# An antibody Fv against a YCII-related protein, mutation by mutation

The surface this antibody covers is mostly helical, mixing exposed hydrophobic side chains with charged ones and taking in a short loop. It belongs to a YCII-related domain-containing protein from Alphaproteobacteria.

Target: MLFAIARRDKPGMAEKRVELLGAHAEYQKGFMDRITFGGGLVADGTDVENFVYGPDGIREVTGNILILDVPNRADAEAFHANDPYTLGGIFELAIIEPFLQRVPPITSE

Starting Fv: VH: QVQLVQSGAEVKKPGASVKVSCKGSGYTFTVLPVHWVRQAPGQRLEWIGEIVLLFLTTKYNQKFKGRVTLTVDISASTAYMELSSLRSEDTAVYYCARPGGDLVKADLIWGQGTLVTVSS VL: DVVMTQSPLSLPVTPGEPASISCRSSQSLLSFEGFNFLNWYLQKPGQSPQLLIYGASTRASGVPDRFSGSGSGTDFTLKISRVEAEDVGVYYCMQSFYIPETFGQGTKVEIK

This is the structural model for those sequences.
């Protein structure tokens, strides 16, 4: 079952994101096969075509959106709650809701 | 000090199975993976697989797929690796490794190793 | 499988001198979020491996600051600024980005 997870950082979290990147990356790696879509949120005018992550790039990311495939809401909430970014106090807003994918259509064969 | 204690050495015949345990002490299970790695005599380390405690998701090295099963008993703080249809080339020291505590750090602790000898 | 290639495979050193080990990955280990999934381990004689460095450059808890890691993408280096007798053993780089996770051949560091 798909859940949308949308998160917005508190103001001034750029250095905290750099500090927690390793722990977050290791956490998220274990769930990459459950993430069907995801990305970071950036300010208007960001040169997304030439965006380079790393310490400088990660400082410009201010939230994220992802689509998580888990059985139920409790699992989606546990995924978010145990994220090192969540535990480190990065986010001021988190939306977690069941997701009905319409575009692109889900293709079954 | 946080420790992982593995079960004792085993001698097995080809075709048998072995189940190695890895018990944690002094800490709470985390949501991060428990890894299994082996080392045959004189060889490099070889990753067997992992079990992610959140959702109990398993990932296996395709080399062992169909022969390896990873499980966990959360109440006993113990992870298990079972390898079936043993062959002589499965003779190795088997290690477990897992995070030592803090979810905001990616530190790993290794067990002491379990020697599994497969001989006729 | 991702191939991890270490150089040198044997490294005799004099106590107090620096040491440097290189590791090359057949594929980039840099995630989209800018994290390098590259670890360094030390296996001392008769012991299990111990984590030295994760994320290419971050020292694990309790690892002395004479150990440092650098590099990104496919090319990585472990440096020991002043080798001590307790640093002998086999050093492995390991990638954890692709399944199966894979190790380098090992570099045996010895006091000469």
């Amino acid at each position: 079952m798909l859940f949308a997870i949308a998160r917005r950082d508190k103001p001034g979290m750029a250095e905290k994101r750099v500090e927690l990147l390793g722990a977050h990356a290791e956490y998220q790696k274990g769930f990459m096969d459950r993430i069907t879509f995801g990305g970071g949120l950036v300010a208007d005018g960001t040169d997304v075509e030439n965006f380079v992550y790393g310490p400088d790039g990660i400082r410009e990311v201010t939230g994220n959106i992802l689509i998580l495939d888990v059985p139920n809401r409790a699992d989606a909430e546990a995924f978010h709650a145990n994220d090192p970014y969540t535990l480190g106090g990065i986010f001021e807003l988190a939306i977690i809701e069941p997701f009905l994918q319409r575009v692109p259509p889900i293709t079954s064969e | 000090q946080v420790q992982l204690v593995q079960s004792g050495a085993e001698v097995k015949k080809p075709g048998a199975s072995v189940k190695v345990s890895c018990k944690g002490s002094g800490y709470t299970f985390t949501v991060l993976p428990v890894h299994w790695v082996r080392q045959a005599p004189g060889q490099r380390l070889e990753w067997i697989g992992e079990i992610v405690l959140l959702f109990l998701t398993t990932k296996y090295n395709q080399k062992f797929k169909g022969r390896v099963t990873l499980t966990v008993d959360i109440s006993a703080s113990t992870a298990y690796m079972e390898l079936s249809s043993l062959r002589s080339e499965d003779t190795a020291v088997y290690y477990c490794a897992r995070p030592g505590g803090d979810l905001v750090k990616a530190d790993l602790i290794w067990g002491q190793g379990t020697l599994v000898t497969v001989s006729s | 499988d991702v191939v991890m290639t270490q150089s040198p495979l044997s490294l005799p050193v004099t106590p107090g001198e620096p040491a440097s080990i290189s590791c090359r990955s057949s594929q980039s280990l840099l995630s989209f979020e800018g994290f390098n999934f590259l670890n360094w381990y030390l296996q001392k004689p008769g012991q299990s491996p111990q984590l030295l460095i994760y994320g290419a450059s971050t020292r694990a808890s309790g690892v002395p600051d004479r150990f440092s890691g650098s590099g990104s993408g496919t090319d990585f280096t472990l440096k020991i600024s002043r080798v001590e007798a307790e640093d002998v053993g086999v050093y492995y780089c390991m990638q954890s980005f692709y399944i199966p996770e894979t190790f380098g051949q090992g570099t045996k560091v010895e006091i000469k």

Every structure and binding outcome here comes from computation, not experiment. Numbering runs sequentially along each chain. Antibody residues are marked heavy or light, and all others are the target's. Each round mutates the incumbent, the best design so far.

## Round 1: heavy Thr57Asn, light Phe37Ile

Heavy Thr57 hydrogen-bonds to the target's Arg34, while light Phe37 lies against Ala25, Glu26 and Lys29. Can asparagine and isoleucine stand in?

Prediction: Computed binding goes down sharply, and the starting design stays. No reliable pose emerges, so contacts cannot tell us which mutation is responsible.

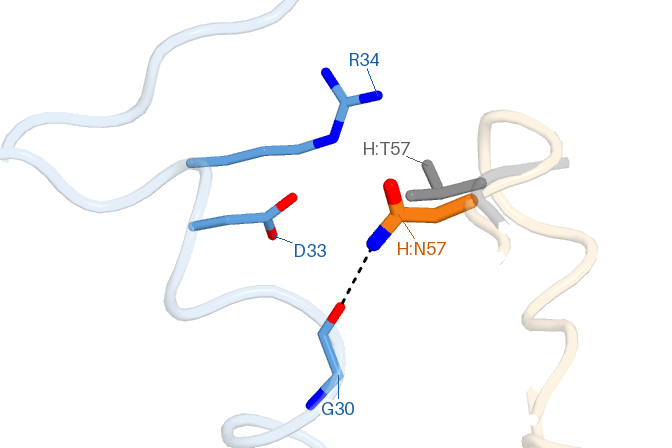
Heavy Thr57Asn near Gly30, Asp33 and Arg34, with the old side chain gray, the new one orange and target residues blue. Each close-up shows one of several predicted models, with close polar atoms joined by dashes; some don't hold up in repeat predictions, and the text doesn't count them.

## Round 2: heavy Val104Thr, light Phe35Tyr

Heavy Val104 grazes Leu20 and Ala23, and light Phe35 covers Leu21, Gly22, Ala25 and Glu26. What does a hydroxyl at each position do?

Prediction: The pair is predicted to be strongly advantageous and becomes the incumbent. Light Tyr35 keeps its packing and hydrogen-bonds to Glu26, while heavy Thr104 settles against Leu20. Either added contact could contribute.

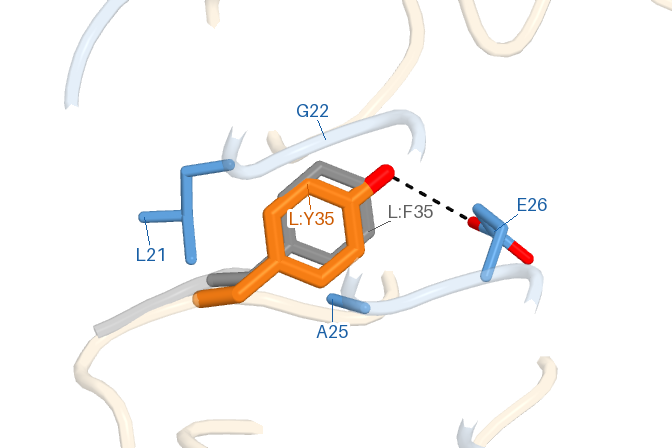
Light Phe35Tyr with Leu21, Gly22, Ala25 and Glu26.

## Round 3: heavy Thr57Asp, light Phe97Leu

Heavy Thr57 bonds to Arg34, and light Phe97 has no lasting target contact. What follows when the first turns acidic and the second shrinks?

Prediction: Computed binding goes up, and both mutations carry forward. Heavy Asp57 forms a salt bridge with Arg34, which probably outweighs repulsion from nearby Asp33. Light Leu97 stays out of contact.

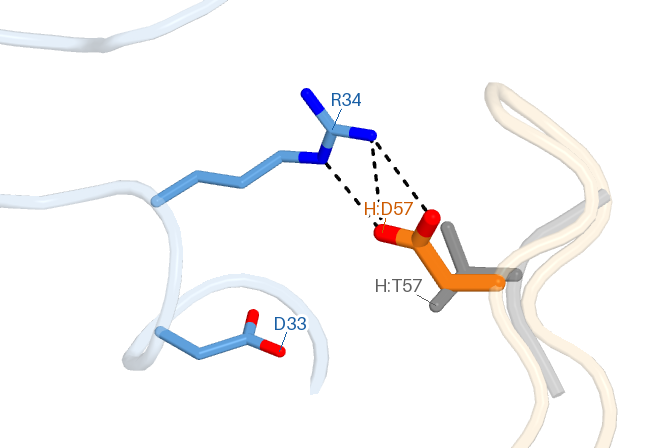
Heavy Thr57Asp beside Asp33 and Arg34.

## Round 4: heavy Val31Ser, light Glu33Asp

Heavy Val31 rests on Asn82, and light Glu33 hydrogen-bonds to Gln28. Do smaller side chains matter here?

Prediction: They are predicted to be tolerated, with no real gain, so the incumbent stays. Heavy Ser31 still meets Asn82. Light Asp33 only brushes the target, suggesting that the Gln28 bond is dispensable.

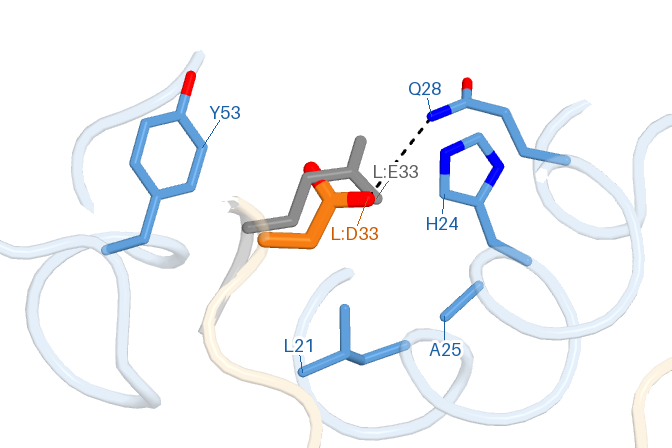
Light Glu33Asp near His24, Gln28 and Tyr53.

## Round 5: heavy Asp57Tyr, light Ser96Asp

Heavy Asp57 pairs with Arg34, and light Ser96 hydrogen-bonds through its backbone to Lys29. What if one site loses an acid and the other gains one?

Prediction: Computed binding goes down, and both mutations are dropped. Heavy Tyr57 merely skims Arg34. Light Asp96 keeps the backbone bond but sits near Glu26. The lost bridge and the new repulsion are both plausible costs.

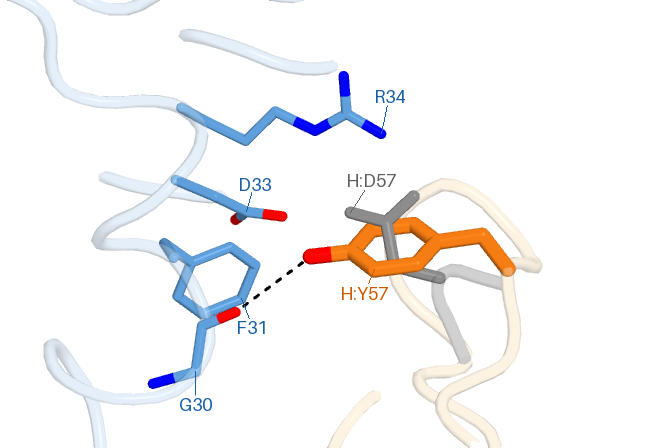
Heavy Asp57Tyr with Gly30, Phe31, Asp33 and Arg34.

## Round 6: light Phe32Tyr, light Glu33Asp

In the incumbent, light Phe32 leans on Met32 and light Glu33 bonds to Gln28. How do two conservative replacements fare?

Prediction: Computed binding holds about level, and the incumbent remains. Light Tyr32 just reaches Tyr53, and light Asp33 again makes only glancing contacts. These positions seem forgiving.

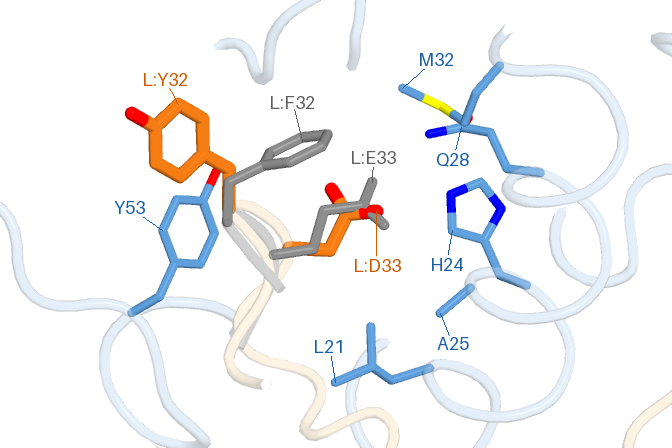
Light Phe32Tyr and light Glu33Asp near Gln28, Met32 and Tyr53.

## Round 7: light Phe37Asn, light Asn39His

Light Phe37 spans Ala25, Glu26 and Lys29, while light Asn39 hardly reaches Glu26. Would asparagine and histidine suit this charged patch?

Prediction: The pair is predicted to be damaging and is set aside. Light Asn37 hydrogen-bonds to Lys29 and light His39 to Glu26, but the ring's packing and the salt bridge from light Glu101 to Lys29 disappear. The new bonds apparently do not repay those losses.

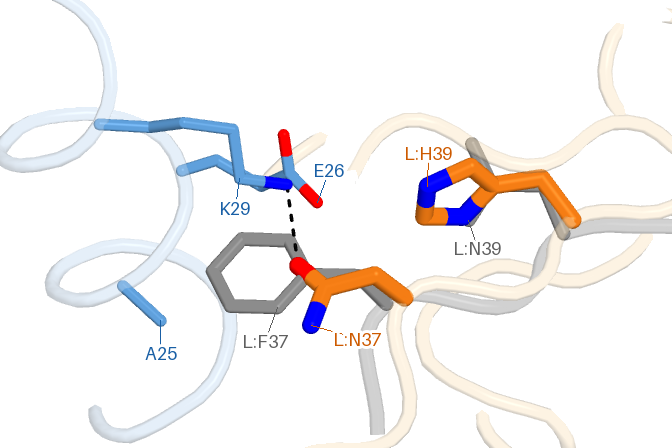
Light Phe37Asn and light Asn39His with Ala25, Glu26 and Lys29.

## Round 8: heavy Leu54Val, heavy Lys59Glu

Heavy Leu54 nestles against Phe31, Ala78 and Phe79, and heavy Lys59 grazes Gly30 and Asp33. What comes of shortening one and reversing the other's charge?

Prediction: Computed binding goes down steeply, so neither is kept. Heavy Val54 scarcely reaches Ala78, heavy Val52 loses Phe31, and heavy Glu59 has no stable contact. Lost hydrophobic packing may contribute, as may an acid's mismatch with Asp33.

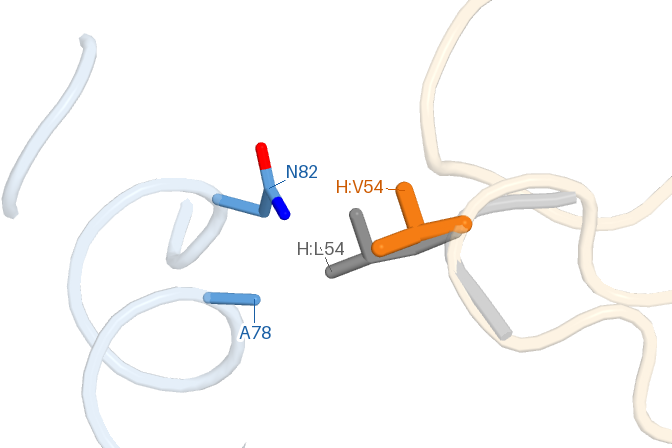
Heavy Leu54Val near Ala78 and Asn82, with the old binder overlaid on the new pose.

## Round 9: heavy Leu54Asn, light Gly34Tyr

Heavy Leu54 occupies that same hydrophobic patch, while light Gly34 skims Leu21, Tyr53 and Gly54. What happens with an amide at the first site and a ring at the second?

Prediction: The combination is predicted to be tolerated, leaving the incumbent in place. Heavy Asn54 disengages, heavy Val52 loses Phe31 and light Tyr35 loses Leu21. Light Tyr34, however, lies against Gly54 and Pro55, which may compensate.

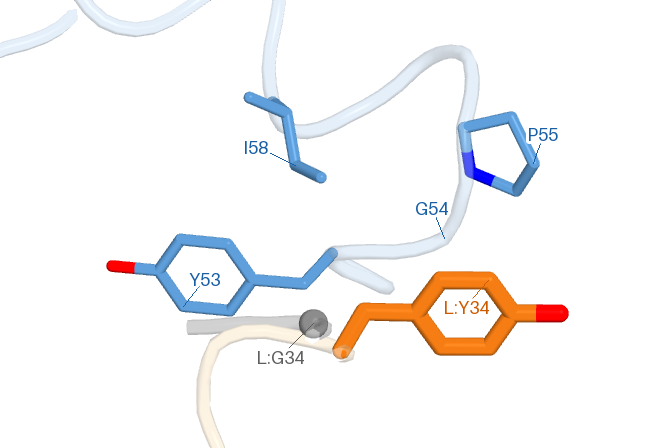
Light Gly34Tyr with Tyr53, Gly54, Pro55 and Ile58.

## Round 10: heavy Leu54Lys, light Ser96Glu

Heavy Leu54 contacts Phe31, Ala78 and Phe79, and the backbone of light Ser96 holds Lys29. How do charges fare at these sites?

Prediction: Computed binding goes down, and the incumbent stands. Heavy Lys54 bridges to Asp75, but the leucine's packing is gone, as is that of heavy Val31 and heavy Val52. Light Glu96 retains the backbone bond while approaching Glu26. Lost packing and repulsion probably outweigh the bridge.

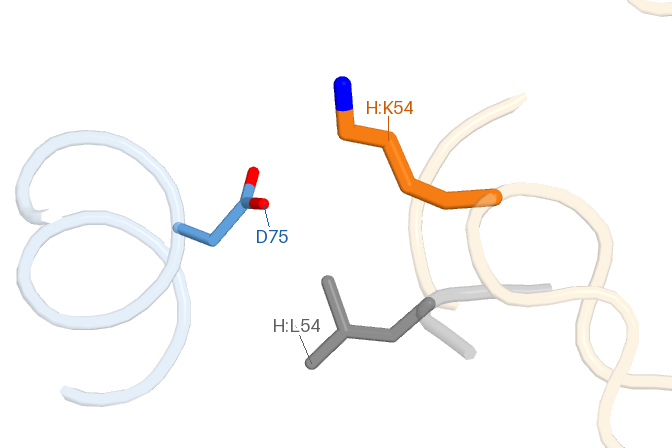
Heavy Leu54Lys beside Asp75, with the old binder overlaid on the new pose.

## Round 11: heavy Val31Leu, heavy Ala106Thr

Heavy Val31 sits on Asn82 and heavy Ala106 on Glu26. What does extra bulk bring?

Prediction: It is predicted to be damaging, and the pair is discarded. Both residues keep their partners, so the contacts offer no clear explanation.

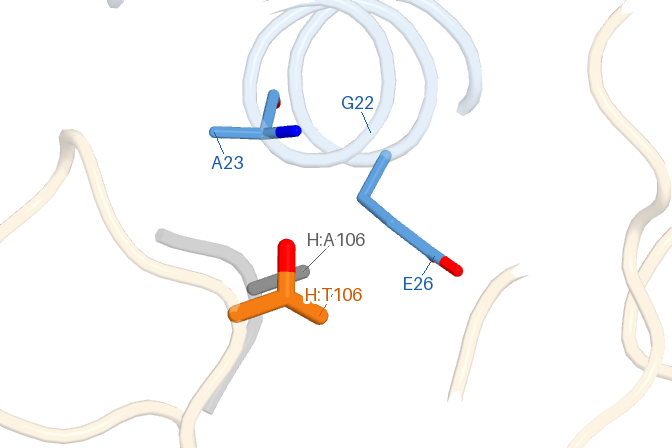
Heavy Ala106Thr with Gly22, Ala23 and Glu26.

## Round 12: heavy Phe55Trp, heavy Leu103His

Heavy Phe55 lies among Phe31, Arg34, Val70 and Asp75, and heavy Leu103 meets Leu87. Do tryptophan and histidine change things?

Prediction: Computed binding is essentially unchanged, and so is the incumbent. Both preserve the packing, suggesting room for different shapes. Heavy His103 adds a hydrogen bond to the Leu87 backbone without evident net benefit.

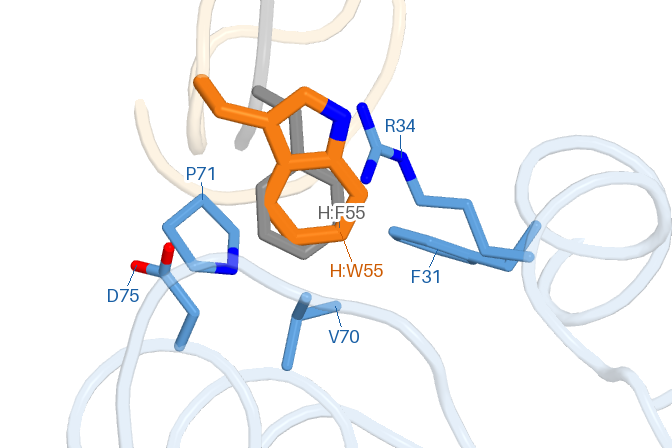
Heavy Phe55Trp among Phe31, Arg34, Val70 and Asp75.

## Round 13: heavy Leu32Gly, heavy Leu108Ile

Heavy Leu32 only brushes Tyr27, and heavy Leu108 has no persistent target contact. Can such peripheral mutations matter?

Prediction: They are predicted to be advantageous, giving a new incumbent. Neither new residue holds the target, and Glu26 loses its contact with heavy Ala106 and its hydrogen bond to light Tyr35. Heavy Asp57 is no longer close to Asp33, so a loop adjustment may ease repulsion, but the contacts leave the cause uncertain.

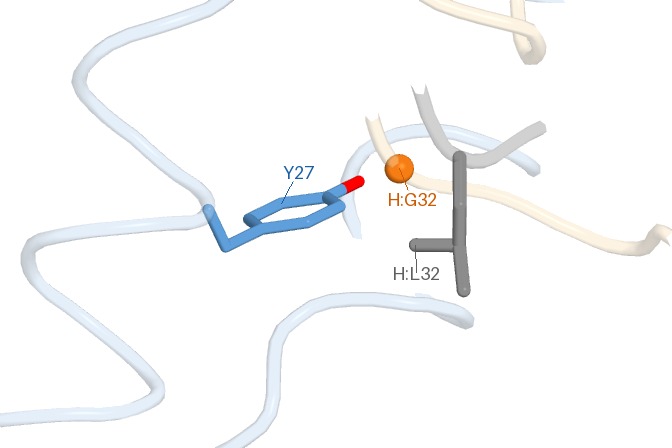
Heavy Leu32Gly near Tyr27.

## Round 14: heavy Leu103Phe, light Glu33Phe

Heavy Leu103 rests on Leu87, and light Glu33 now hydrogen-bonds to His24 and Gln28. What do two phenylalanines offer?

Prediction: They are predicted to be tolerated but do not displace the incumbent. Heavy Phe103 covers Pro84, Leu87 and Gly88, and light Phe33 meets Ala25 and Gln28. Losses elsewhere, including a salt bridge from heavy Lys59 to Asp33, may cancel the added packing.

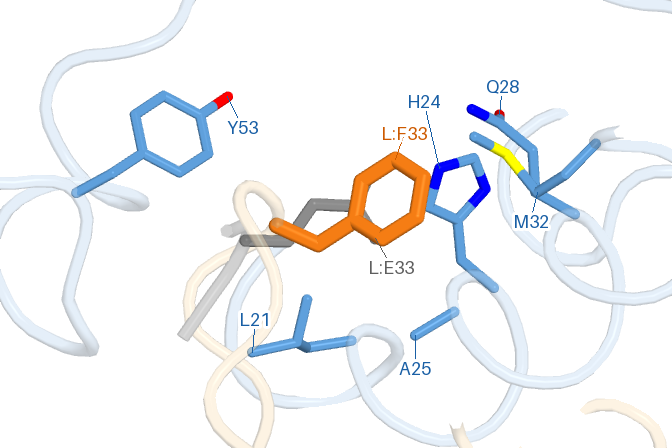
Light Glu33Phe with His24, Ala25 and Gln28.

## Round 15: heavy Phe55Gly, light Phe37Pro

Heavy Phe55 contacts Phe31, Arg34, Val70 and Asp75, while light Phe37 covers Ala25, Glu26 and Lys29. Can glycine and proline serve instead?

Prediction: Computed binding goes down, and neither carries forward. Heavy Gly55 makes only a backbone hydrogen bond to Arg34, and light Pro37 hardly touches Glu26. Losing two broad aromatic surfaces is the likely cost.

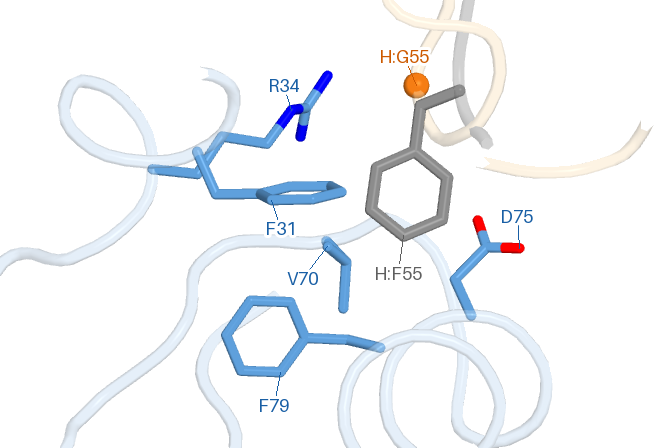
Heavy Phe55Gly with Phe31, Arg34, Val70 and Asp75.

## What this target wants from a binder

The best design is the Round 13 incumbent: VH: QVQLVQSGAEVKKPGASVKVSCKGSGYTFTVGPVHWVRQAPGQRLEWIGEIVLLFLDTKYNQKFKGRVTLTVDISASTAYMELSSLRSEDTAVYYCARPGGDLTKADIIWGQGTLVTVSS VL: DVVMTQSPLSLPVTPGEPASISCRSSQSLLSFEGYNFLNWYLQKPGQSPQLLIYGASTRASGVPDRFSGSGSGTDFTLKISRVEAEDVGVYYCMQSLYIPETFGQGTKVEIK

It carries heavy Leu32Gly, Thr57Asp, Val104Thr and Leu108Ile, plus light Phe35Tyr and Phe97Leu. Its predicted binding is far better than the starting design's.

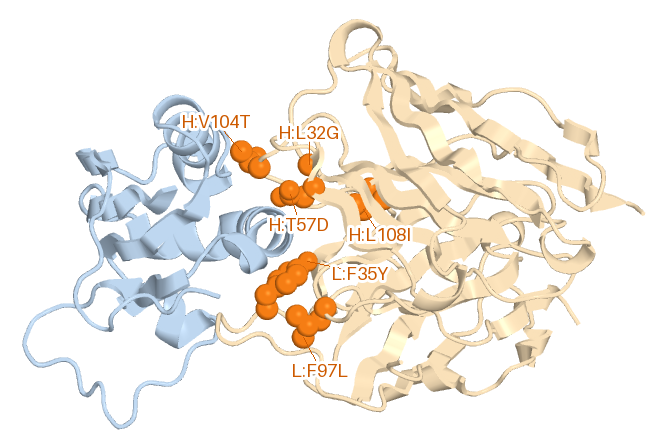
The final complex, with the target pale blue, the binder pale orange and side chains that differ from the start as orange spheres.

Because the mutations come in pairs, preferences at single positions remain inferences. On the heavy chain, the predictions favor leucine at 54 and a large aromatic at 55 against the target's Phe31 patch. They favor matched charges next door, with heavy Asp57 facing Arg34 and heavy Lys59 facing Asp33. Heavy Thr104 packs against Leu20 and Leu87, and heavy position 103 accepts several bulky side chains.

On the light chain, they favor tyrosine at 35 and phenylalanine at 37 along the helix bearing Ala25 and Glu26, with light Glu101 and the light Ser96 backbone holding Lys29. Light positions 32 and 33 are more permissive.

The predictions argue against an acid at light 96 or heavy 59, enlarging heavy 31 and 106 together, and giving up the central aromatic packing for isolated hydrogen bonds.